Scientist: The target is a hemerythrin domain-containing protein from Chitinilyticum.

Target sequence: MKRSPELIHFSREHHPALVLAKRIQRAQDGDLDALLPSAAFLDELERHFAAEEAQFALQLGGLAQLASRFNAEHASLRALMHKLHAGDVTALPEFGLLLEAHVRFEERELFPALEADVDGETGFFNSLLNRQGKSPGSAGVAVEV

Starting minibinder: SKEEQENLYFNRFFEFLDIIEENGATDSAYESFKDFYDEIKEYRPDSEVLGHMEQAMEVYFGR

In silico complex, binder last:
Amino acid sequence: MKRSPELIHFSREHHPALVLAKRIQRAQDGDLDALLPSAAFLDELERHFAAEEAQFALQLGGLAQLASRFNAEHASLRALMHKLHAGDVTALPEFGLLLEAHVRFEERELFPALEADVDGETGFFNSLLNRQGKSPGSAGVAVEV
Amino acid sequence: SKEEQENLYFNRFFEFLDIIEENGATDSAYESFKDFYDEIKEYRPDSEVLGHMEQAMEVYFGR
């Protein structure tokens, strides 16, 4: 798959995360202590999440189901990252599974949708509609756009 | 530009990963992957994709 120039730097950052996730999965009977990510790795991953959230804000406004999963998985991963930052290796199996699932979600579902929604046009219009459509039960109320 | 060339390398690397995921980590897939790696290492030994490819060889092929 050819990743767009606007997103490929996130895909580059996904690969080291996927490598860690695979190593955790492979080490089921091994010593997980050796796979505890460094503070630097966790800080880079937090910056990665923050950058995605900032860059995708408008487009996600138009992609409600994808946005919900994107934000929920970031929140869950951040909670696990706090445990890992504290040295809690028991968080590693869940972190590895969720991290891989999240990377695959972004690469297979989210990023293709972002690339199809050029310039954030869907997100912009849906943001306007959400602001005016806050009361959809008020049938016949005109959208004020 | 150097950034455009890196993006080309990374996109081709991602295509290899998709094939490996879909078809498995076969010996034929490894040979093609290694040929691509060796070409980059010869002409662009400072490319960041090389480290990513080394990690993928370990994780997917056990190399």
């Amino acid at each position: 798959m050819k990743r767009s120039p606007e997103l490929i730097h996130f895909s580059r950052e996904h690969h080291p995360a996927l490598v860690l996730a695979k190593r955790i999965q492979r080490a089921q009977d091994g010593d997980l202590d050796a796979l505890l990510p460094s503070a630097a790795f966790l800080d880079e991953l937090e910056r990665h999440f923050a950058a995605e959230e900032a860059q995708f804000a408008l487009q996600l406004g138009g992609l409600a189901q994808l946005a919900s999963r994107f934000n929920a998985e970031h929140a869950s991963l951040r909670a696990l990252m706090h445990k890992l930052h504290a040295g809690d290796v028991t968080a590693l199996p869940e972190f590895g599974l969720l991290l891989e699932a999240h990377v695959r979600f972004e690469e297979r579902e989210l990023f293709p949708a972002l690339e199809a929604d050029v310039d954030g046009e869907t997100g912009f219009f849906n943001s306007l509609l959400n602001r005016q459509g806050k009361s959809p039960g008020s049938a016949g109320v005109a959208v004020e756009v | 530009s150097k950034e455009e060339q890196e993006n080309l390398y990374f996109n081709r690397f991602f295509e290899f990963l998709d094939i490996i995921e879909e078809n498995g980590a076969t010996d034929s897939a490894y040979e093609s992957f290694k040929d691509f790696y060796d070409e980059i290492k010869e002409y662009r030994p400072d490319s960041e994709v090389l480290g990513h490819m080394e990690q993928a060889m370990e994780v997917y092929f056990g190399r």

All structures and binding effects here come from computation, not measurement.

Is isoleucine in place of Glu15, in the binder's first helix, likely to make it stickier?

Colleague: No, likely less sticky, so the starting design remains the incumbent. Glutamate grazes the target's Met1 and isoleucine grazes its Lys2. Such marginal contacts don't explain the loss.

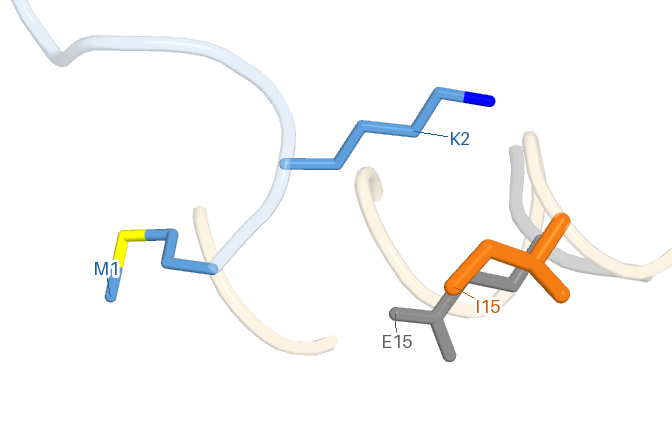
Isoleucine in place of Glu15 near the target's Met1 and Lys2, with the old side chain gray, the new orange and target residues blue. Each close-up shows one of several predicted models, with close polar atoms joined by dashes; the text follows the consensus of the predictions, so the two can differ.

Scientist: Is binding preserved with glutamine in place of Asn11, on the same helix?

Colleague: No, predicted binding is reduced. Asparagine rests against the target's Lys2 and hydrogen-bonds to its Arg3 backbone. The glutamine variant can't be placed reliably; its longer side chain may overshoot that bond.

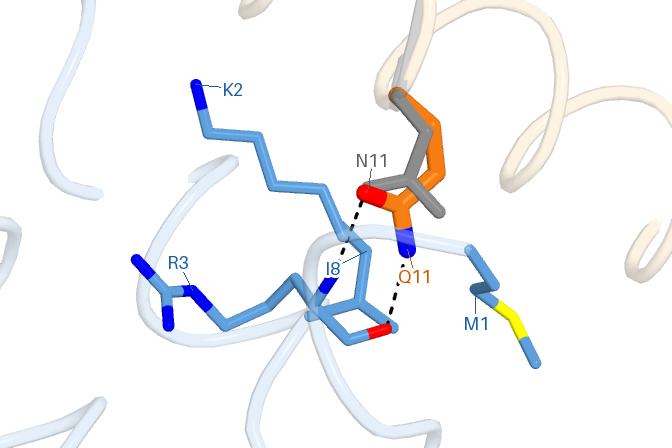
Glutamine in place of Asn11, with the target's Lys2 and Arg3.

Scientist: Is asparagine in place of Phe14, a turn further along, expected to increase affinity?

Colleague: No, a large decrease is expected. The ring lies against the target's Ile8 and Ser11, while the variant's position is uncertain. A small polar group probably replaces that hydrophobic surface poorly.

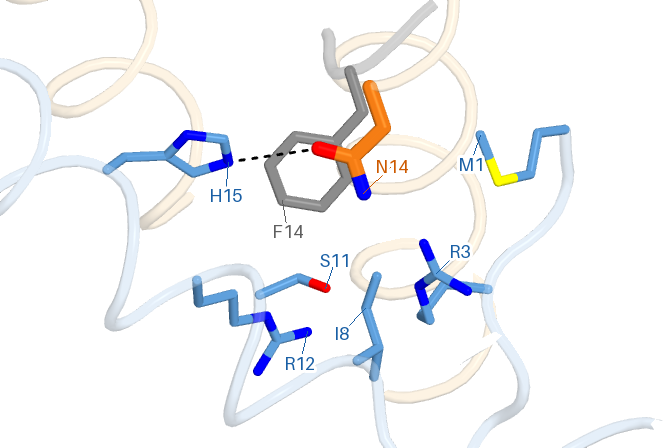
Asparagine in place of Phe14, with the target's Ile8 and Ser11.

Scientist: In the third helix, is aspartate in place of Glu58 predicted to strengthen or weaken binding?

Colleague: Neither; predicted binding stays about the same, and the incumbent stands. Both acids form a salt bridge with the target's Arg23, so the shorter reach seems tolerable. The binder's Glu3 also pairs with the target's Arg12, without net benefit.

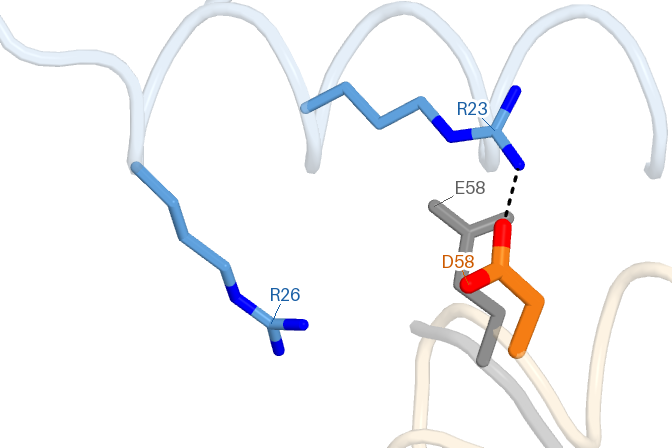
Aspartate in place of Glu58, with the target's Arg23 and Arg26.

Scientist: What does arginine in place of Glu58 do to affinity?

Colleague: It sharply reduces predicted affinity. No dependable binding arrangement emerges, but a positive side chain can't replace the salt bridge to the target's Arg23 and may repel it.

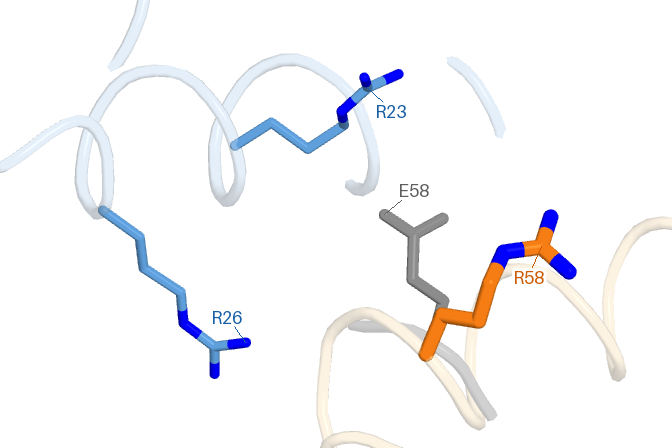
Arginine in place of Glu58, with the target's Arg23 and Arg26.

Scientist: If the binder carried tyrosine in place of Glu58, would binding get stronger?

Colleague: No, it is predicted to weaken greatly, again with an unresolved placement. Tyrosine is neutral, which suggests that losing the acid opposite the target's Arg23 is costly even without repulsion.

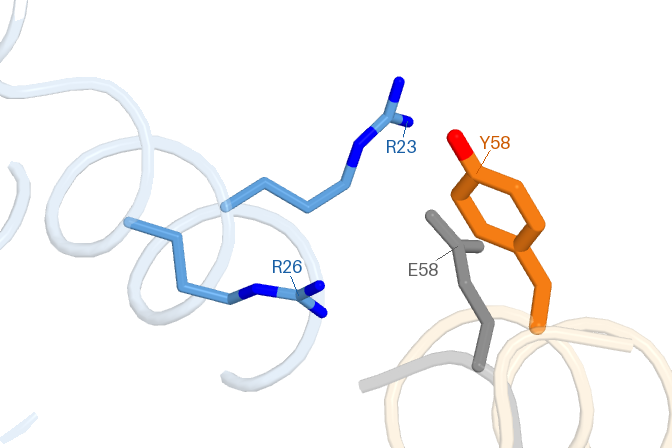
Tyrosine in place of Glu58, with the target's Arg23 and Arg26.

Scientist: Is glutamate in place of Tyr60, also in the third helix, likely to make the binder stickier?

Colleague: Yes, likely much stickier, and this variant becomes the incumbent. Tyrosine only leans on the target's Lys22. Glutamate keeps that contact and adds a salt bridge, apparently satisfying both the lysine's hydrocarbon stem and its charged tip.

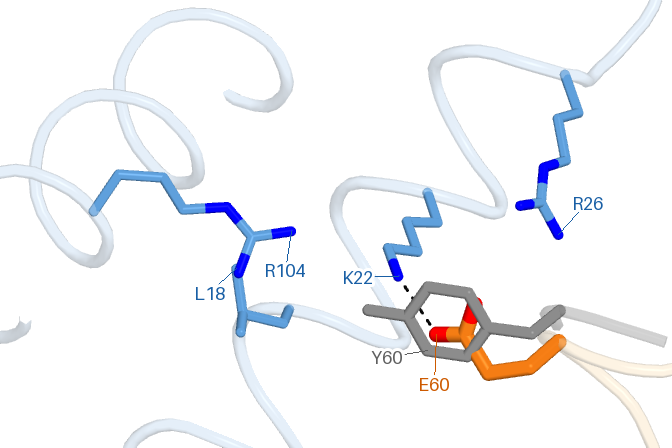
Glutamate in place of Tyr60, with the target's Lys22 and Arg26.

Scientist: Is binding preserved with lysine in place of Leu17, in the first helix?

Colleague: No, predicted binding falls steeply. Leucine skims the target's His15, whereas lysine presses against it and hydrogen-bonds to it. The binder's His52 trades its own His15 bond for backbone-mediated ones, its Gln55 reaches His15, and its Phe14 leaves the target's Arg12. That rearrangement may cost more than it gains.

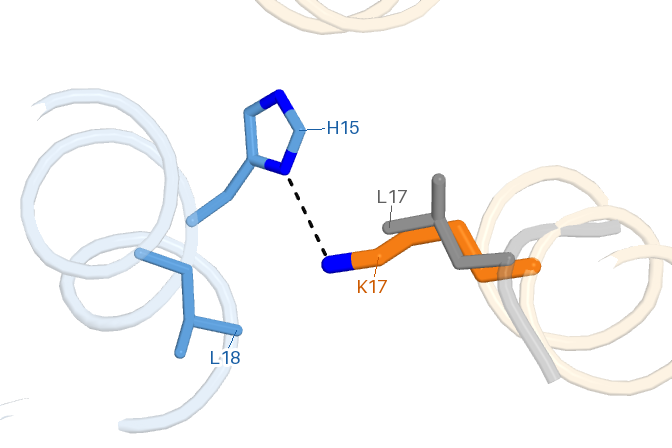
Lysine in place of Leu17, with the target's His15 and Leu18.

Scientist: Is tyrosine in place of Asn7, early in that helix, expected to increase affinity?

Colleague: No, little change is expected, so Asn7 stays. Asparagine contacts the target's Ile8. Tyrosine also covers Ser4 and Pro5 and hydrogen-bonds to the Arg3 backbone, while the binder's Phe10 gains contact with Ile8. The added contacts bring no clear advantage.

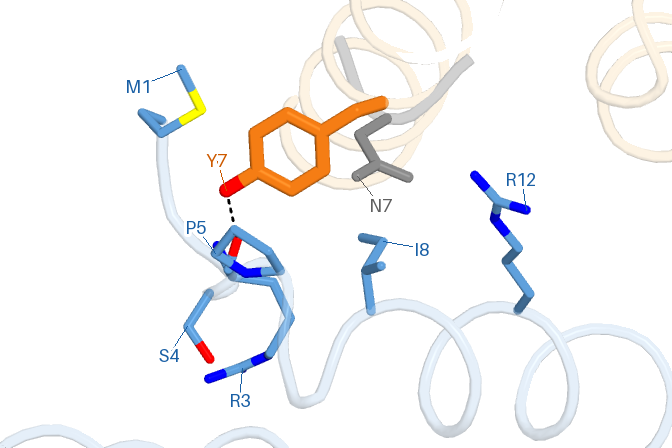
Tyrosine in place of Asn7, with the target's Arg3, Ser4, Pro5 and Ile8.

Scientist: Is serine in place of Asn11 predicted to strengthen or weaken binding?

Colleague: It is predicted to weaken it greatly. In the incumbent, asparagine fits against the target's Lys2 and Arg3 and bonds to the Arg3 backbone. Serine, probably too short, only brushes those residues and Ile8. The binder's Glu21 also loses its salt bridge to the target's Arg108.

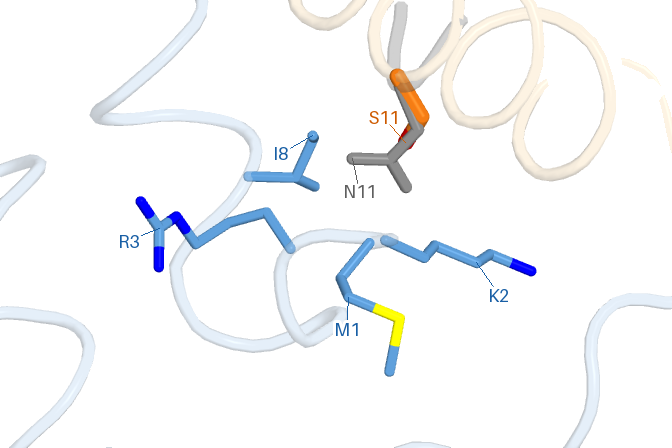
Serine in place of Asn11, with the target's Lys2, Arg3 and Ile8.

Scientist: What does valine in place of Asn7 do to affinity?

Colleague: It reduces predicted affinity. Both residues sit against the target's Ile8, so the contacts don't show why. Valine's branched side chain is a relatively poor fit for helices, which could contribute.

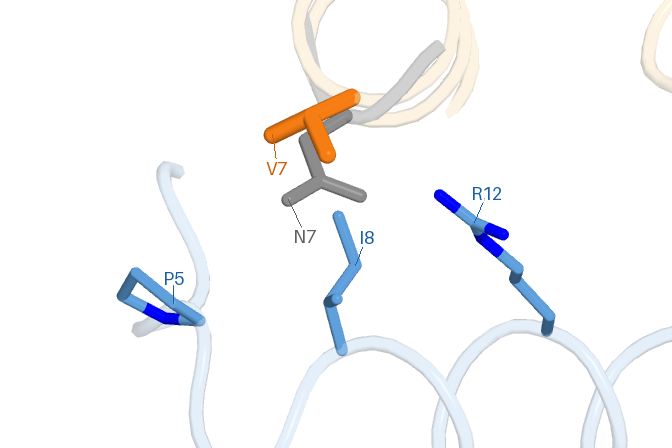
Valine in place of Asn7, with the target's Pro5, Ile8 and Arg12.

Scientist: With phenylalanine in place of Leu17, would binding get stronger?

Colleague: No, the model has it weakening. The ring meets the target's His15 more fully than leucine does, but the binder's Phe14 again loses the target's Arg12. As with lysine, a longer side chain here may disturb its neighbors.

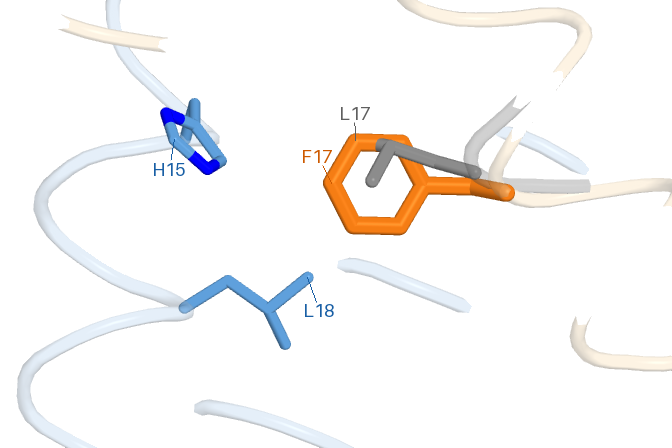
Phenylalanine in place of Leu17 near the target's His15, with the old binder laid onto the new pose.

Scientist: Is glutamate in place of Asn11 likely to make the binder stickier?

Colleague: No, likely far less sticky. It makes only glancing contact with the target's Arg3 and Ile8, and the backbone hydrogen bond disappears. Nearby positive residues apparently don't make an acid suitable here.

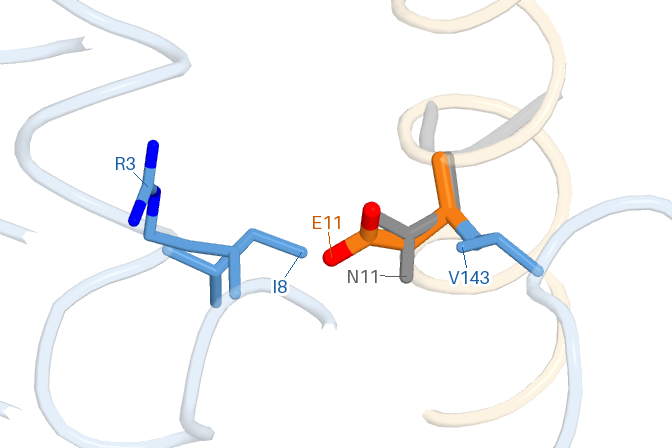
Glutamate in place of Asn11 near the target's Arg3 and Ile8, with the old binder laid onto the new pose.

Scientist: Is binding preserved with leucine in place of Glu60?

Colleague: No, predicted binding is much reduced, and the variant's placement is doubtful. Like the original tyrosine, leucine can't form a salt bridge with the target's Lys22, supporting the idea that charge matters here.

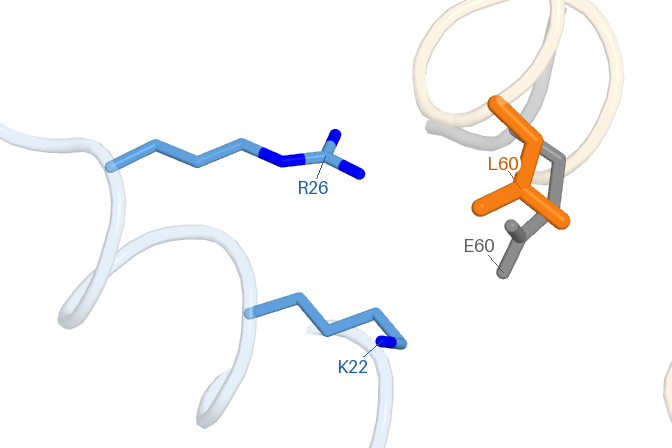
Leucine in place of Glu60, with the target's Lys22 and Arg26.

Scientist: Is tryptophan in place of Ala56, in the third helix, expected to increase affinity?

Colleague: No, a large decrease is expected. Alanine just reaches the target's His15. The tryptophan variant has no trustworthy fit, perhaps because there is too little room for its rings.

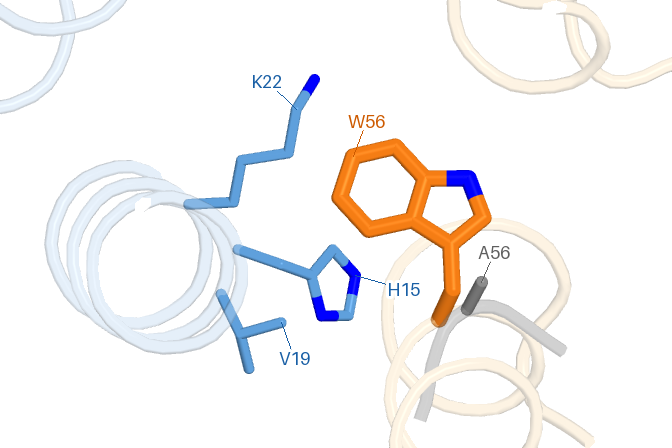
Tryptophan in place of Ala56, with the target's His15, Val19 and Lys22.

Scientist: Is aspartate in place of Asn11 predicted to strengthen or weaken binding?

Colleague: It is predicted to weaken it severely, leaving the binding geometry unclear. Aspartate matches asparagine's size but lacks its hydrogen-donating amide. Together with the other replacements, this suggests the target's Arg3 backbone needs both that group and the right reach.

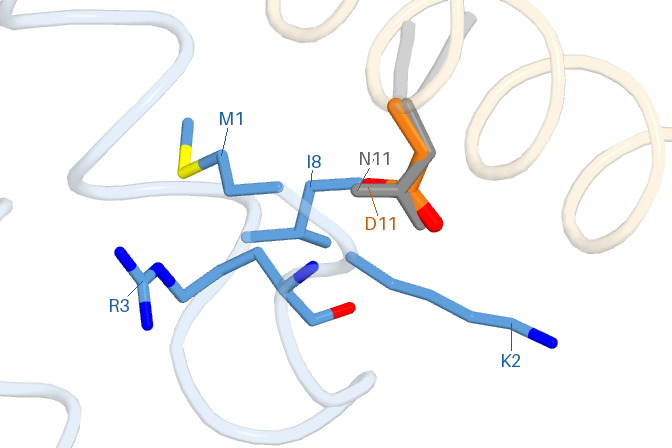
Aspartate in place of Asn11 near the target's Lys2 and Arg3, with the variant laid onto the earlier design's pose.

Scientist: What does leucine in place of Phe14 do to affinity?

Colleague: It raises predicted affinity, making this the incumbent, with Glu60 retained. Phenylalanine lies against the target's Ile8, Ser11 and Arg12, while leucine only skims Arg3 and Ser11. However, the binder's Phe10 now reaches Ile8 and Ser11, and its Glu6 backbone hydrogen-bonds to Arg12. Leucine may make room for this while staying hydrophobic, unlike asparagine.

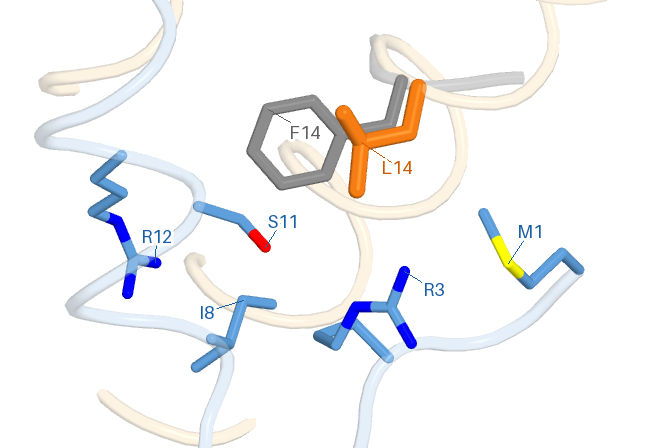
Leucine in place of Phe14, with the target's Arg3, Ile8, Ser11 and Arg12.

Scientist: If the binder carried isoleucine in place of that Phe10, would binding get stronger?

Colleague: No, it is predicted to weaken greatly. The binder shifts, and isoleucine meets the target's Val19 instead of Ile8, Ser11 and Arg12. The binder's Glu6 and Asn7 lose their hydrogen bonds to Arg12, and its Asn11 no longer rests on Arg3, although its Leu17 settles against His15. The ring probably anchors the first helix.

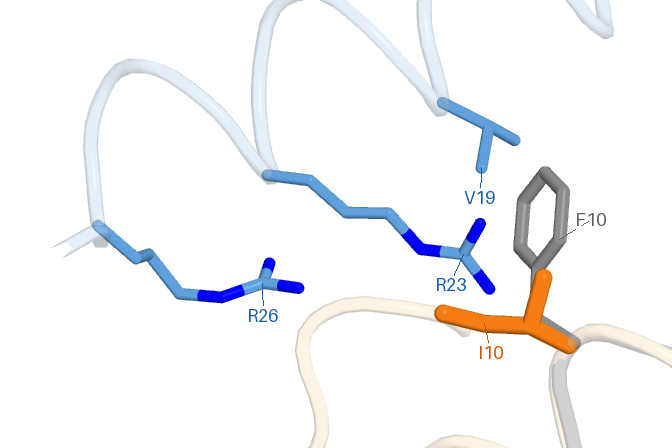
Isoleucine in place of Phe10 near the target's Val19, with the old binder laid onto the new pose.

Scientist: Is aspartate in place of Glu15 likely to make the binder stickier?

Colleague: No, likely less sticky. Aspartate hydrogen-bonds to the backbone of the target's Met1, which glutamate only grazes, but the binder's Glu48 loses its salt bridge to the target's Arg12. Both aspartate and isoleucine favor helices less than glutamate, a possible shared cause.

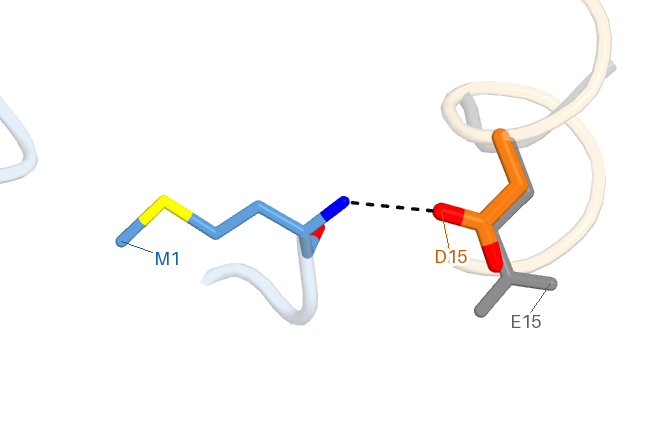
Aspartate in place of Glu15, with the target's Met1.

Scientist: Which design is best overall?

Colleague: The one carrying glutamate in place of Tyr60 and leucine in place of Phe14. It is predicted to bind far better than the start, with a confidently modelled interface.

Final sequence: SKEEQENLYFNRFLEFLDIIEENGATDSAYESFKDFYDEIKEYRPDSEVLGHMEQAMEVEFGR

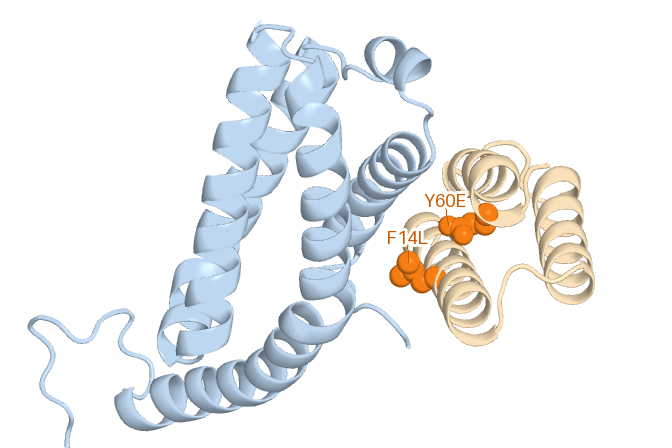
The final complex, with the target pale blue, the binder pale orange and side chains that differ from the start as orange spheres.

Scientist: What does this target want from a binder?

Colleague: The predictions favor acids at binder positions 58 and 60, facing the target's Arg23 and Lys22. In the first helix, they favor Phe10 against the target's Ile8, Ser11 and Arg12, the modestly sized hydrophobic Leu14 beside it, and Asn11 bonding to the target's Arg3 backbone. The binder's Phe13, Glu21, Glu48, His52, Gln55 and Val59 also line the modelled interface, but no trial tests them.

The predictions argue against removing the acids at 58 or 60, replacing Asn11, Phe10 or Glu15, putting valine at 7 or a small polar residue at 14, and enlarging Leu17 or Ala56 near the target's His15.